Redesigning a nanobody against ADP-ribose 1''-phosphate phosphatase

Target, ADP-ribose 1''-phosphate phosphatase from Eurotiales: MDLPSVQSKITEIEGDLFHAPDGAALIHACNCQGSWGKGIAKAFKDKYPAAFAIYRSHCQNLLSSPRYRFEPAVQSEESHARSSRGVQLPEGTALIIPPQKRDSEANGKKHWIICLFTSRGFGRAVSPPDVIVRNTELAVADMTRQLAELQAGQSSEEESVEELWSCRFNAGLFGVPWERSRTVLEDAGLEVTVVRPHGG

Starting nanobody, numbered sequentially along the chain: QVQLVESGGGLVQPGGSLRLSCAASGFTISDYWMYWVRQAPGKGPEWLSHMFGDGSFIKYTDSVKGRFTISRDNAKNTLYLQMNSLKPDDTAVYYCVAVDFGRRIKMYWGQGTQVTVSS

All structures and binding outcomes here were computed, and none was measured.

1. The binder with p.Gly102Leu and p.Arg103Lys was predicted to bind less avidly than the parent sequence, here the starting nanobody. In CDR3, Leu102 rested against target Glu191, which glycine had only grazed. Lys103 kept the backbone hydrogen bond to that residue but lost arginine's salt bridges to target Glu163 and Glu191, which may have outweighed the added packing in this background.

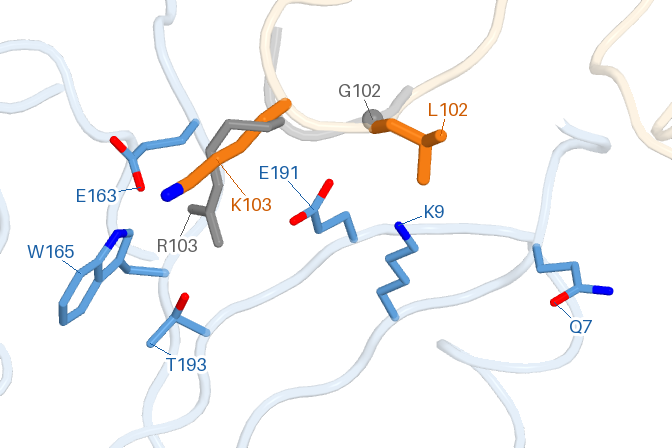
The p.Gly102Leu and p.Arg103Lys replacements, old side chains gray and new ones orange, with target Glu163 and Glu191 in blue. Throughout, dashed lines are the polar contacts of just the one model drawn; the description keeps to bonds found in a majority of the models.

2. Combining p.Phe57Tyr, p.Gly102Lys and p.Arg103Met hurt predicted binding badly. No reliable pose emerged, so the new contacts were unknown, although neutral methionine could not have reproduced the salt bridges of binder Arg103.

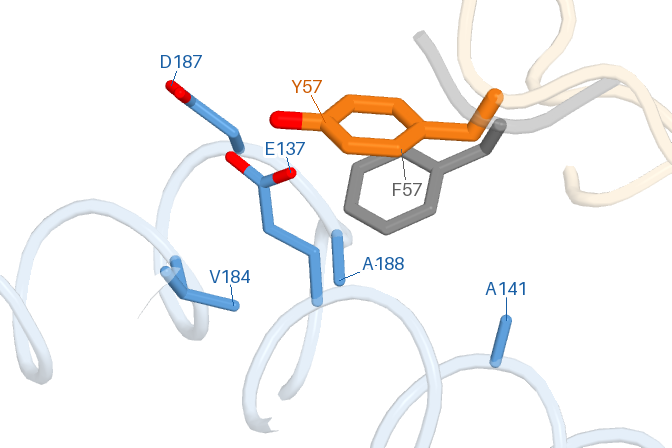
The p.Phe57Tyr replacement, overlaid on the parent pose, near target Asp187 and Ala188.

3. With p.Phe52Gly, p.Gly102Met and p.Arg103Tyr, the computed result was a large loss of binding. The binder could not be placed with confidence. Plausible costs were the CDR2 ring that had covered target Asp187, Ala188 and Gly189, and the positive charge at binder position 103.

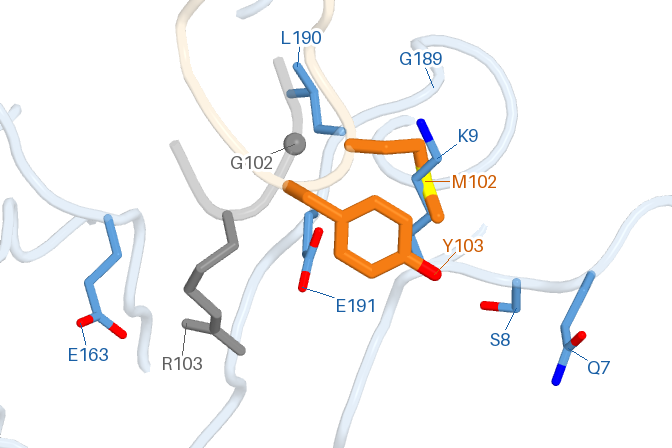
The p.Gly102Met and p.Arg103Tyr replacements, overlaid on the parent pose, near target Glu163 and Glu191.

4. After p.Tyr35Asn, p.Phe52Gln and p.Phe101Trp, the complex was expected to form far less readily. Its geometry was uncertain. Two aromatic contact residues had become amides, and tryptophan may have been too bulky where binder Phe101 had fitted against target Thr144, Leu147 and Leu190.

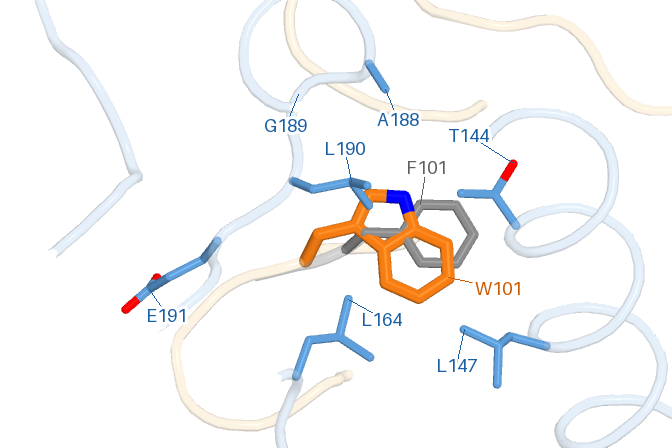
The p.Phe101Trp replacement beside target Thr144, Leu147 and Leu190.

5. The design with p.Gly102Arg, p.Ile105Leu and p.Met107Gln was predicted to bind far less avidly than the parent sequence. Binder Ile105 had leaned on target Gln151, and binder Met107 on target Ala148, Gln151 and Ala152. Polar glutamine may have suited that helical surface poorly, but there was no dependable pose to check.

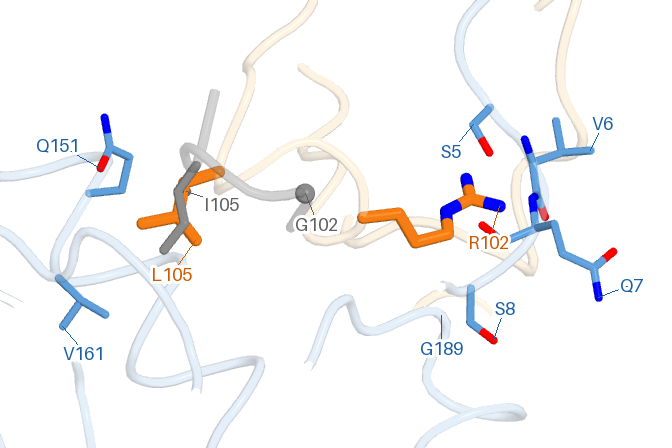
The p.Gly102Arg and p.Ile105Leu replacements with target Gln7, Gln151 and Val161.

6. Together, p.Phe57Pro, p.Ile105Leu and p.Met107Leu hurt modelled binding. Pro57 met target Leu138 instead of Asp187 and Ala188, and Leu107 no longer reached target Ala148. Binder Leu105 added target Leu147 and Val161, and binder Val99 picked up target Ala148, but these gains apparently fell short of compensating.

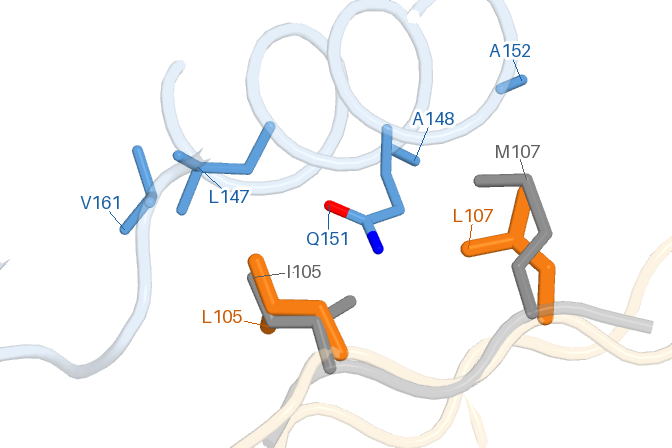
The p.Ile105Leu and p.Met107Leu replacements with target Leu147, Ala148, Gln151 and Ala152.

7. Taking on p.Phe57Ile, p.Gly102Thr and p.Arg103Ala brought a large predicted loss of binding. No trustworthy pose was found. Giving up both an aromatic CDR2 contact and the salt bridges of binder Arg103 was a possible cause.

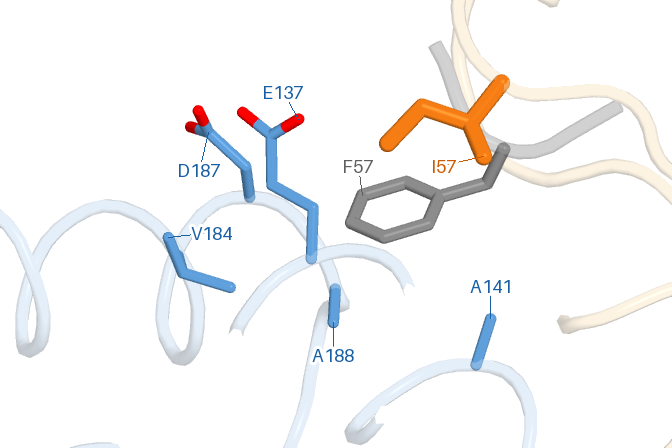
The p.Phe57Ile replacement, overlaid on the parent pose, near target Val184, Asp187 and Ala188.

8. With p.Tyr35Val, p.Phe52Leu and p.Arg104Leu, the complex was computed to form much less readily. The new arrangement was unresolved. In the parent, binder Tyr35 had lain against target Arg145 and Ala148, and binder Arg104 had formed a salt bridge with target Glu162 that leucine could not supply.

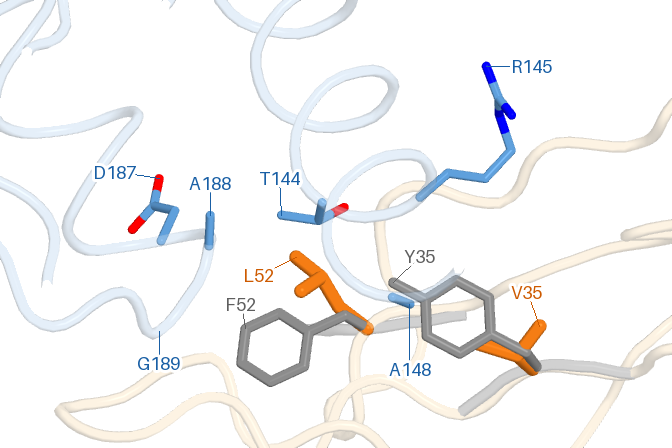
The p.Tyr35Val and p.Phe52Leu replacements, overlaid on the parent pose, near target Arg145 and Ala188.

9. The binder with p.Phe52Met, p.Phe57Leu and p.Phe101Tyr was expected to bind much less avidly. Met52 retained only target Ala188, and Leu57 made no lasting contact. Tyr101 kept phenylalanine's interactions and added a hydrogen bond to the backbone of target Thr144. The missing CDR2 rings therefore seemed the likelier cause, though burying a hydroxyl can also be costly.

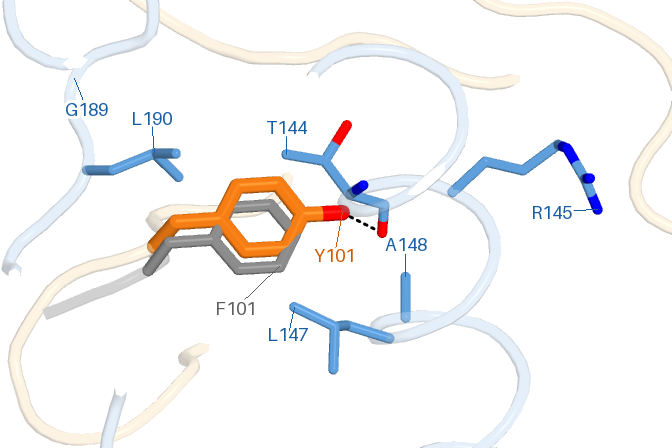
The p.Phe101Tyr replacement among target Thr144, Leu147 and Leu190.

10. The combination of p.Phe52Tyr, p.Asp100Lys and p.Arg103Lys helped predicted binding, and this design became the parent sequence. Tyr52 covered the same target residues as phenylalanine. Lys103 kept the salt bridge to target Glu163 and the backbone hydrogen bond to target Glu191, but lost the salt bridge to the latter. Lys100 traded a salt bridge with target Lys9 for a close approach of like charges. These contacts did not explain the gain.

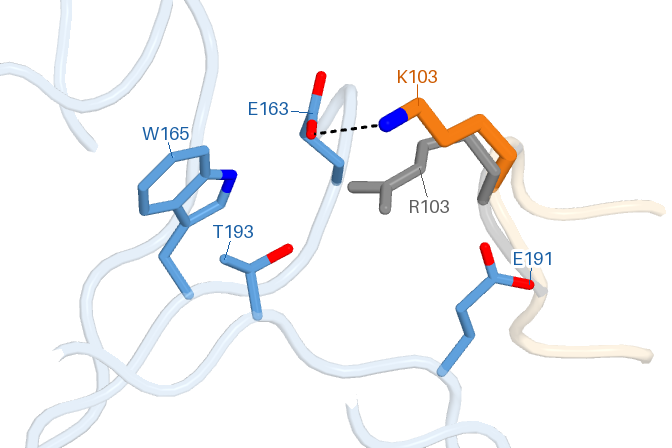
The p.Arg103Lys replacement beside target Glu163 and Glu191.

11. Adding p.Phe57Ile, p.Lys100Arg and p.Gly102Glu resulted in a large computed loss of binding. Binder Phe57 had spanned target Glu137, Ala141, Asp187 and Ala188, whereas isoleucine only brushed Ala141. Arg100 had no stable partner. Glu102 gained a salt bridge to target Lys9 and binder Lys103 settled against target Glu163, but these were apparently too little to offset losing the broad ring.

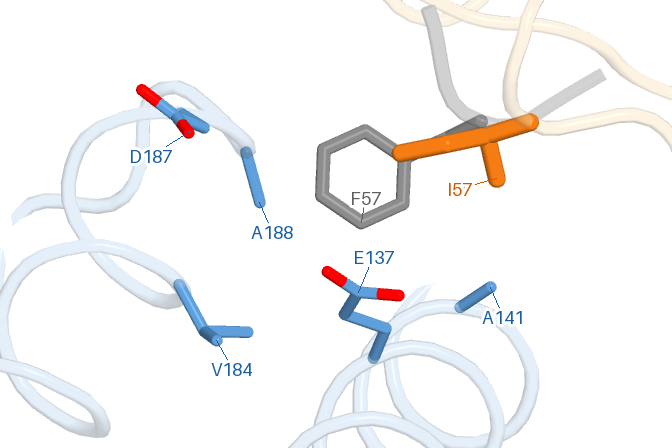
The p.Phe57Ile replacement with target Glu137, Ala141, Asp187 and Ala188.

12. After p.Tyr35Arg, p.Tyr52Phe and p.Asp54Arg, the complex was predicted to form far less readily. Binder Tyr35 had hydrogen-bonded to the backbone of target Thr144 and touched target Arg145 and Ala148. Arginine there might have been repelled by target Arg145, although no reliable pose was available to confirm it.

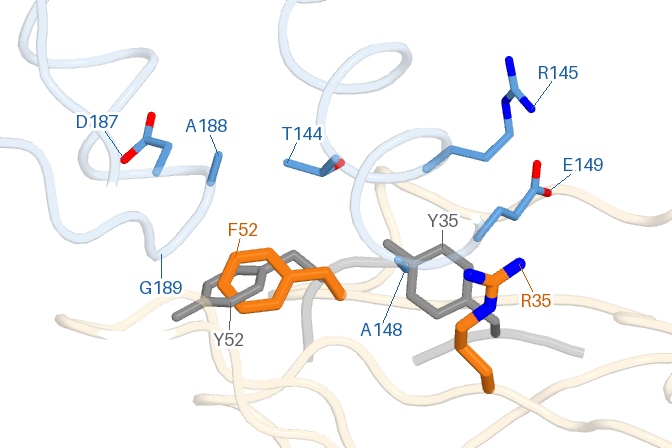
The p.Tyr35Arg and p.Tyr52Phe replacements with target Thr144, Arg145 and Ala188.

13. The design with p.Asp54Ser and p.Ile58Leu was expected to bind more avidly, and both replacements entered the parent sequence. Neither new CDR2 residue touched the target consistently. Binder Asp54 had grazed target Asp187, so serine may have relieved repulsion between acids. Binder Lys100 also lost its close approach to target Lys9, while binder Tyr35 lost its hydrogen bond, leaving the explanation tentative.

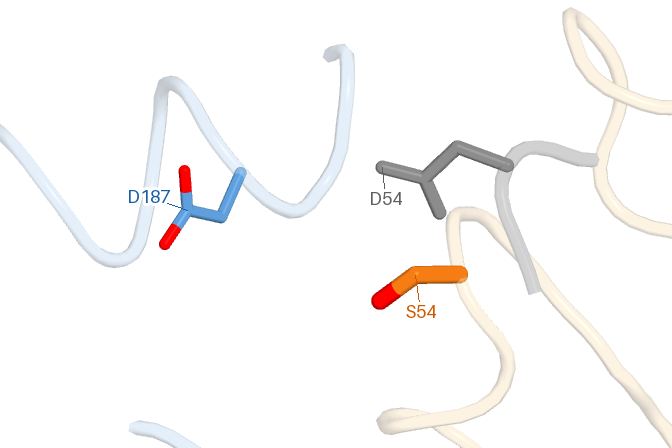
The p.Asp54Ser replacement near target Asp187.

14. The set p.Trp33Phe, p.Tyr52Trp and p.Val99Ala was roughly neutral for modelled binding and was not kept. In CDR1, Phe33 lost contact with target Ala141 and the hydrogen bond to the backbone of target Ala188, having no ring NH to donate. Ala99 lost a faint contact with target Ala148, and binder Tyr35 left target Arg145. New hydrogen bonds may have balanced this: binder Trp52 reached the backbone of target Asp187, and binder His50 reached target Thr144 and the Ala141 backbone.

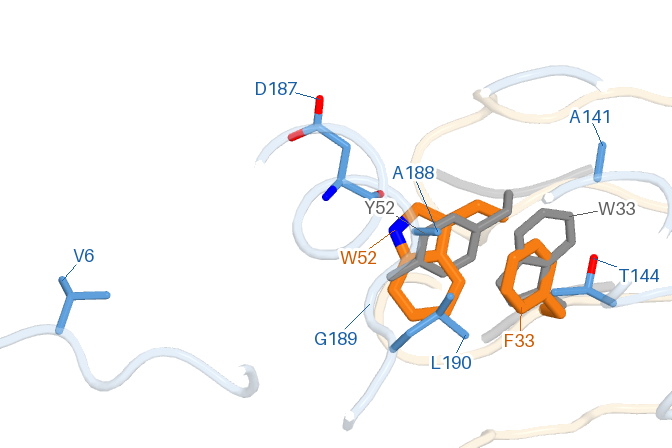
The p.Trp33Phe and p.Tyr52Trp replacements with target Ala141, Thr144, Asp187 and Ala188.

15. With p.Ser30Tyr, p.Phe101Asp and p.Lys103Arg, the predicted result was a severe loss of binding. The binder's placement was uncertain. Asp101 was the chief suspect, since it put a charge where a ring had contacted the nonpolar target residues Leu147 and Leu190.

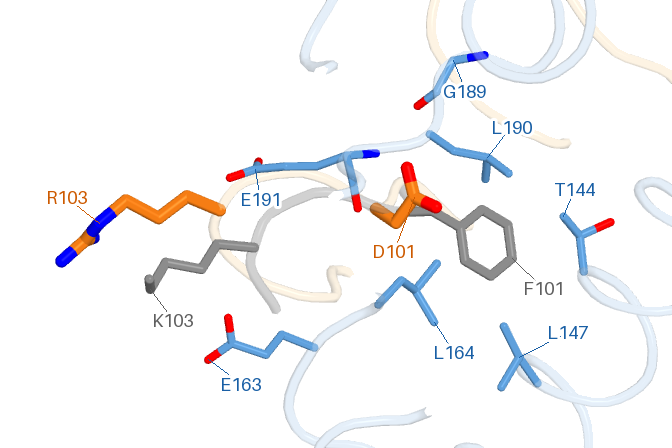
The p.Phe101Asp and p.Lys103Arg replacements, overlaid on the parent pose, near target Leu147, Leu190 and Glu191.

16. Once the binder carried p.Tyr52Trp and p.Phe57Lys, its complex was expected to form much less readily. Trp52 again hydrogen-bonded to the backbone of target Asp187, but Lys57 gave up the ring's contacts with target Ala141, Asp187 and Ala188. Binder Lys59 also came close to the like charge of target Arg145. Because design 14 had tolerated Trp52, losing Phe57 was the more probable cause.

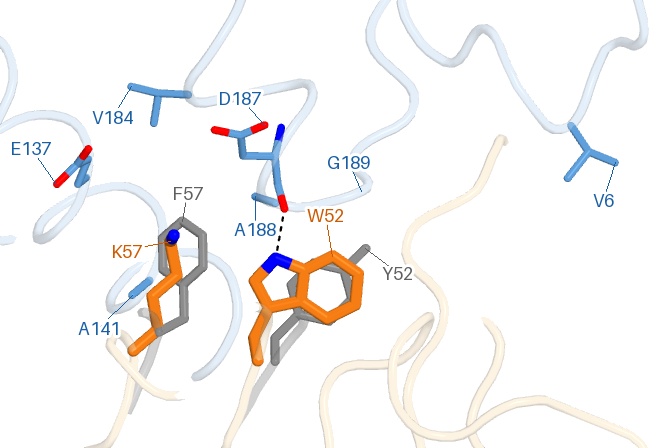
The p.Tyr52Trp and p.Phe57Lys replacements with target Ala141, Asp187 and Ala188.

17. The binder with p.Tyr35Gly, p.Ser56Pro and p.Gly102Leu was predicted to bind more avidly and became the parent sequence. Gly35 surrendered tyrosine's contacts with target Arg145 and Ala148. Perhaps using the vacated room, binder His50 settled against target Arg145 and hydrogen-bonded to target Thr144 and the Ala141 backbone. Pro56 reached target Glu137, where serine had made no steady contact, while Leu102, like glycine, only skimmed target Glu191. No single replacement could be credited.

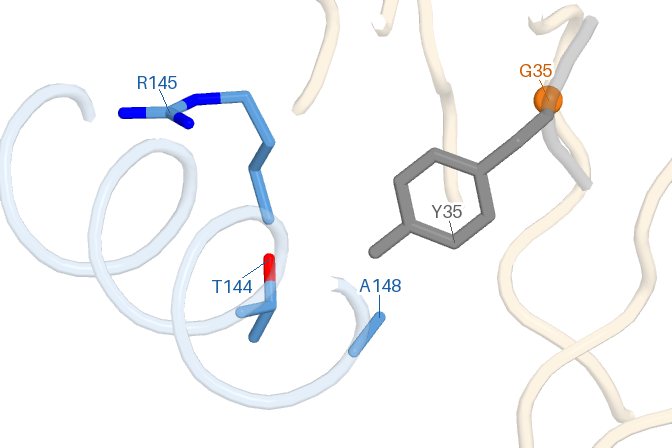
The p.Tyr35Gly replacement beside target Thr144, Arg145 and Ala148.

Design 17 was the best overall, with far better predicted binding than the start and a confidently modelled interface. It carried p.Tyr35Gly, p.Phe52Tyr, p.Asp54Ser, p.Ser56Pro, p.Ile58Leu, p.Asp100Lys, p.Gly102Leu and p.Arg103Lys. The last two had been unfavorable together in design 1, suggesting that their effect depended on, or was outweighed by, the other replacements.

Final sequence: QVQLVESGGGLVQPGGSLRLSCAASGFTISDYWMGWVRQAPGKGPEWLSHMYGSGPFLKYTDSVKGRFTISRDNAKNTLYLQMNSLKPDDTAVYYCVAVKFLKRIKMYWGQGTQVTVSS

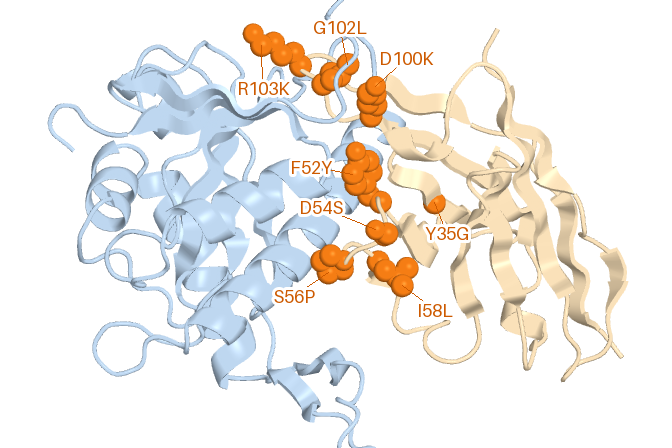
The whole final complex, with the target pale blue, the binder pale orange and side chains that differ from the start as orange spheres.

The predictions favored aromatic binder residues over the target's helices and the adjoining loop and strand. Phe57 lay across target Glu137, Val140, Val184, Asp187 and Ala188. Phe101 sat against target Thr144, Leu147 and Leu190, pairing its backbone with that of target Glu191. Every design that replaced either phenylalanine fared worse, although neither was changed alone. Binder Trp33 and an aromatic residue at position 52 completed the cluster around target Ala188.

Around that core, the predictions favored a positive side chain at binder position 103 facing target Glu163. The final model also paired binder Lys59 with target Asp142, and hydrogen-bonded binder His50 and Asp31 to target Thr144 and Gln7, respectively. The binder's largely nonpolar Trp47, Val99, Ile105, Met107 and Trp109 lined the target helix from Arg145 to Ala152, and binder position 35 did not need a ring. Judging from combined replacements, the things to avoid were losing Phe57 or Phe101, a nonaromatic residue at 52, a charged one at 102 and an uncharged one at 103.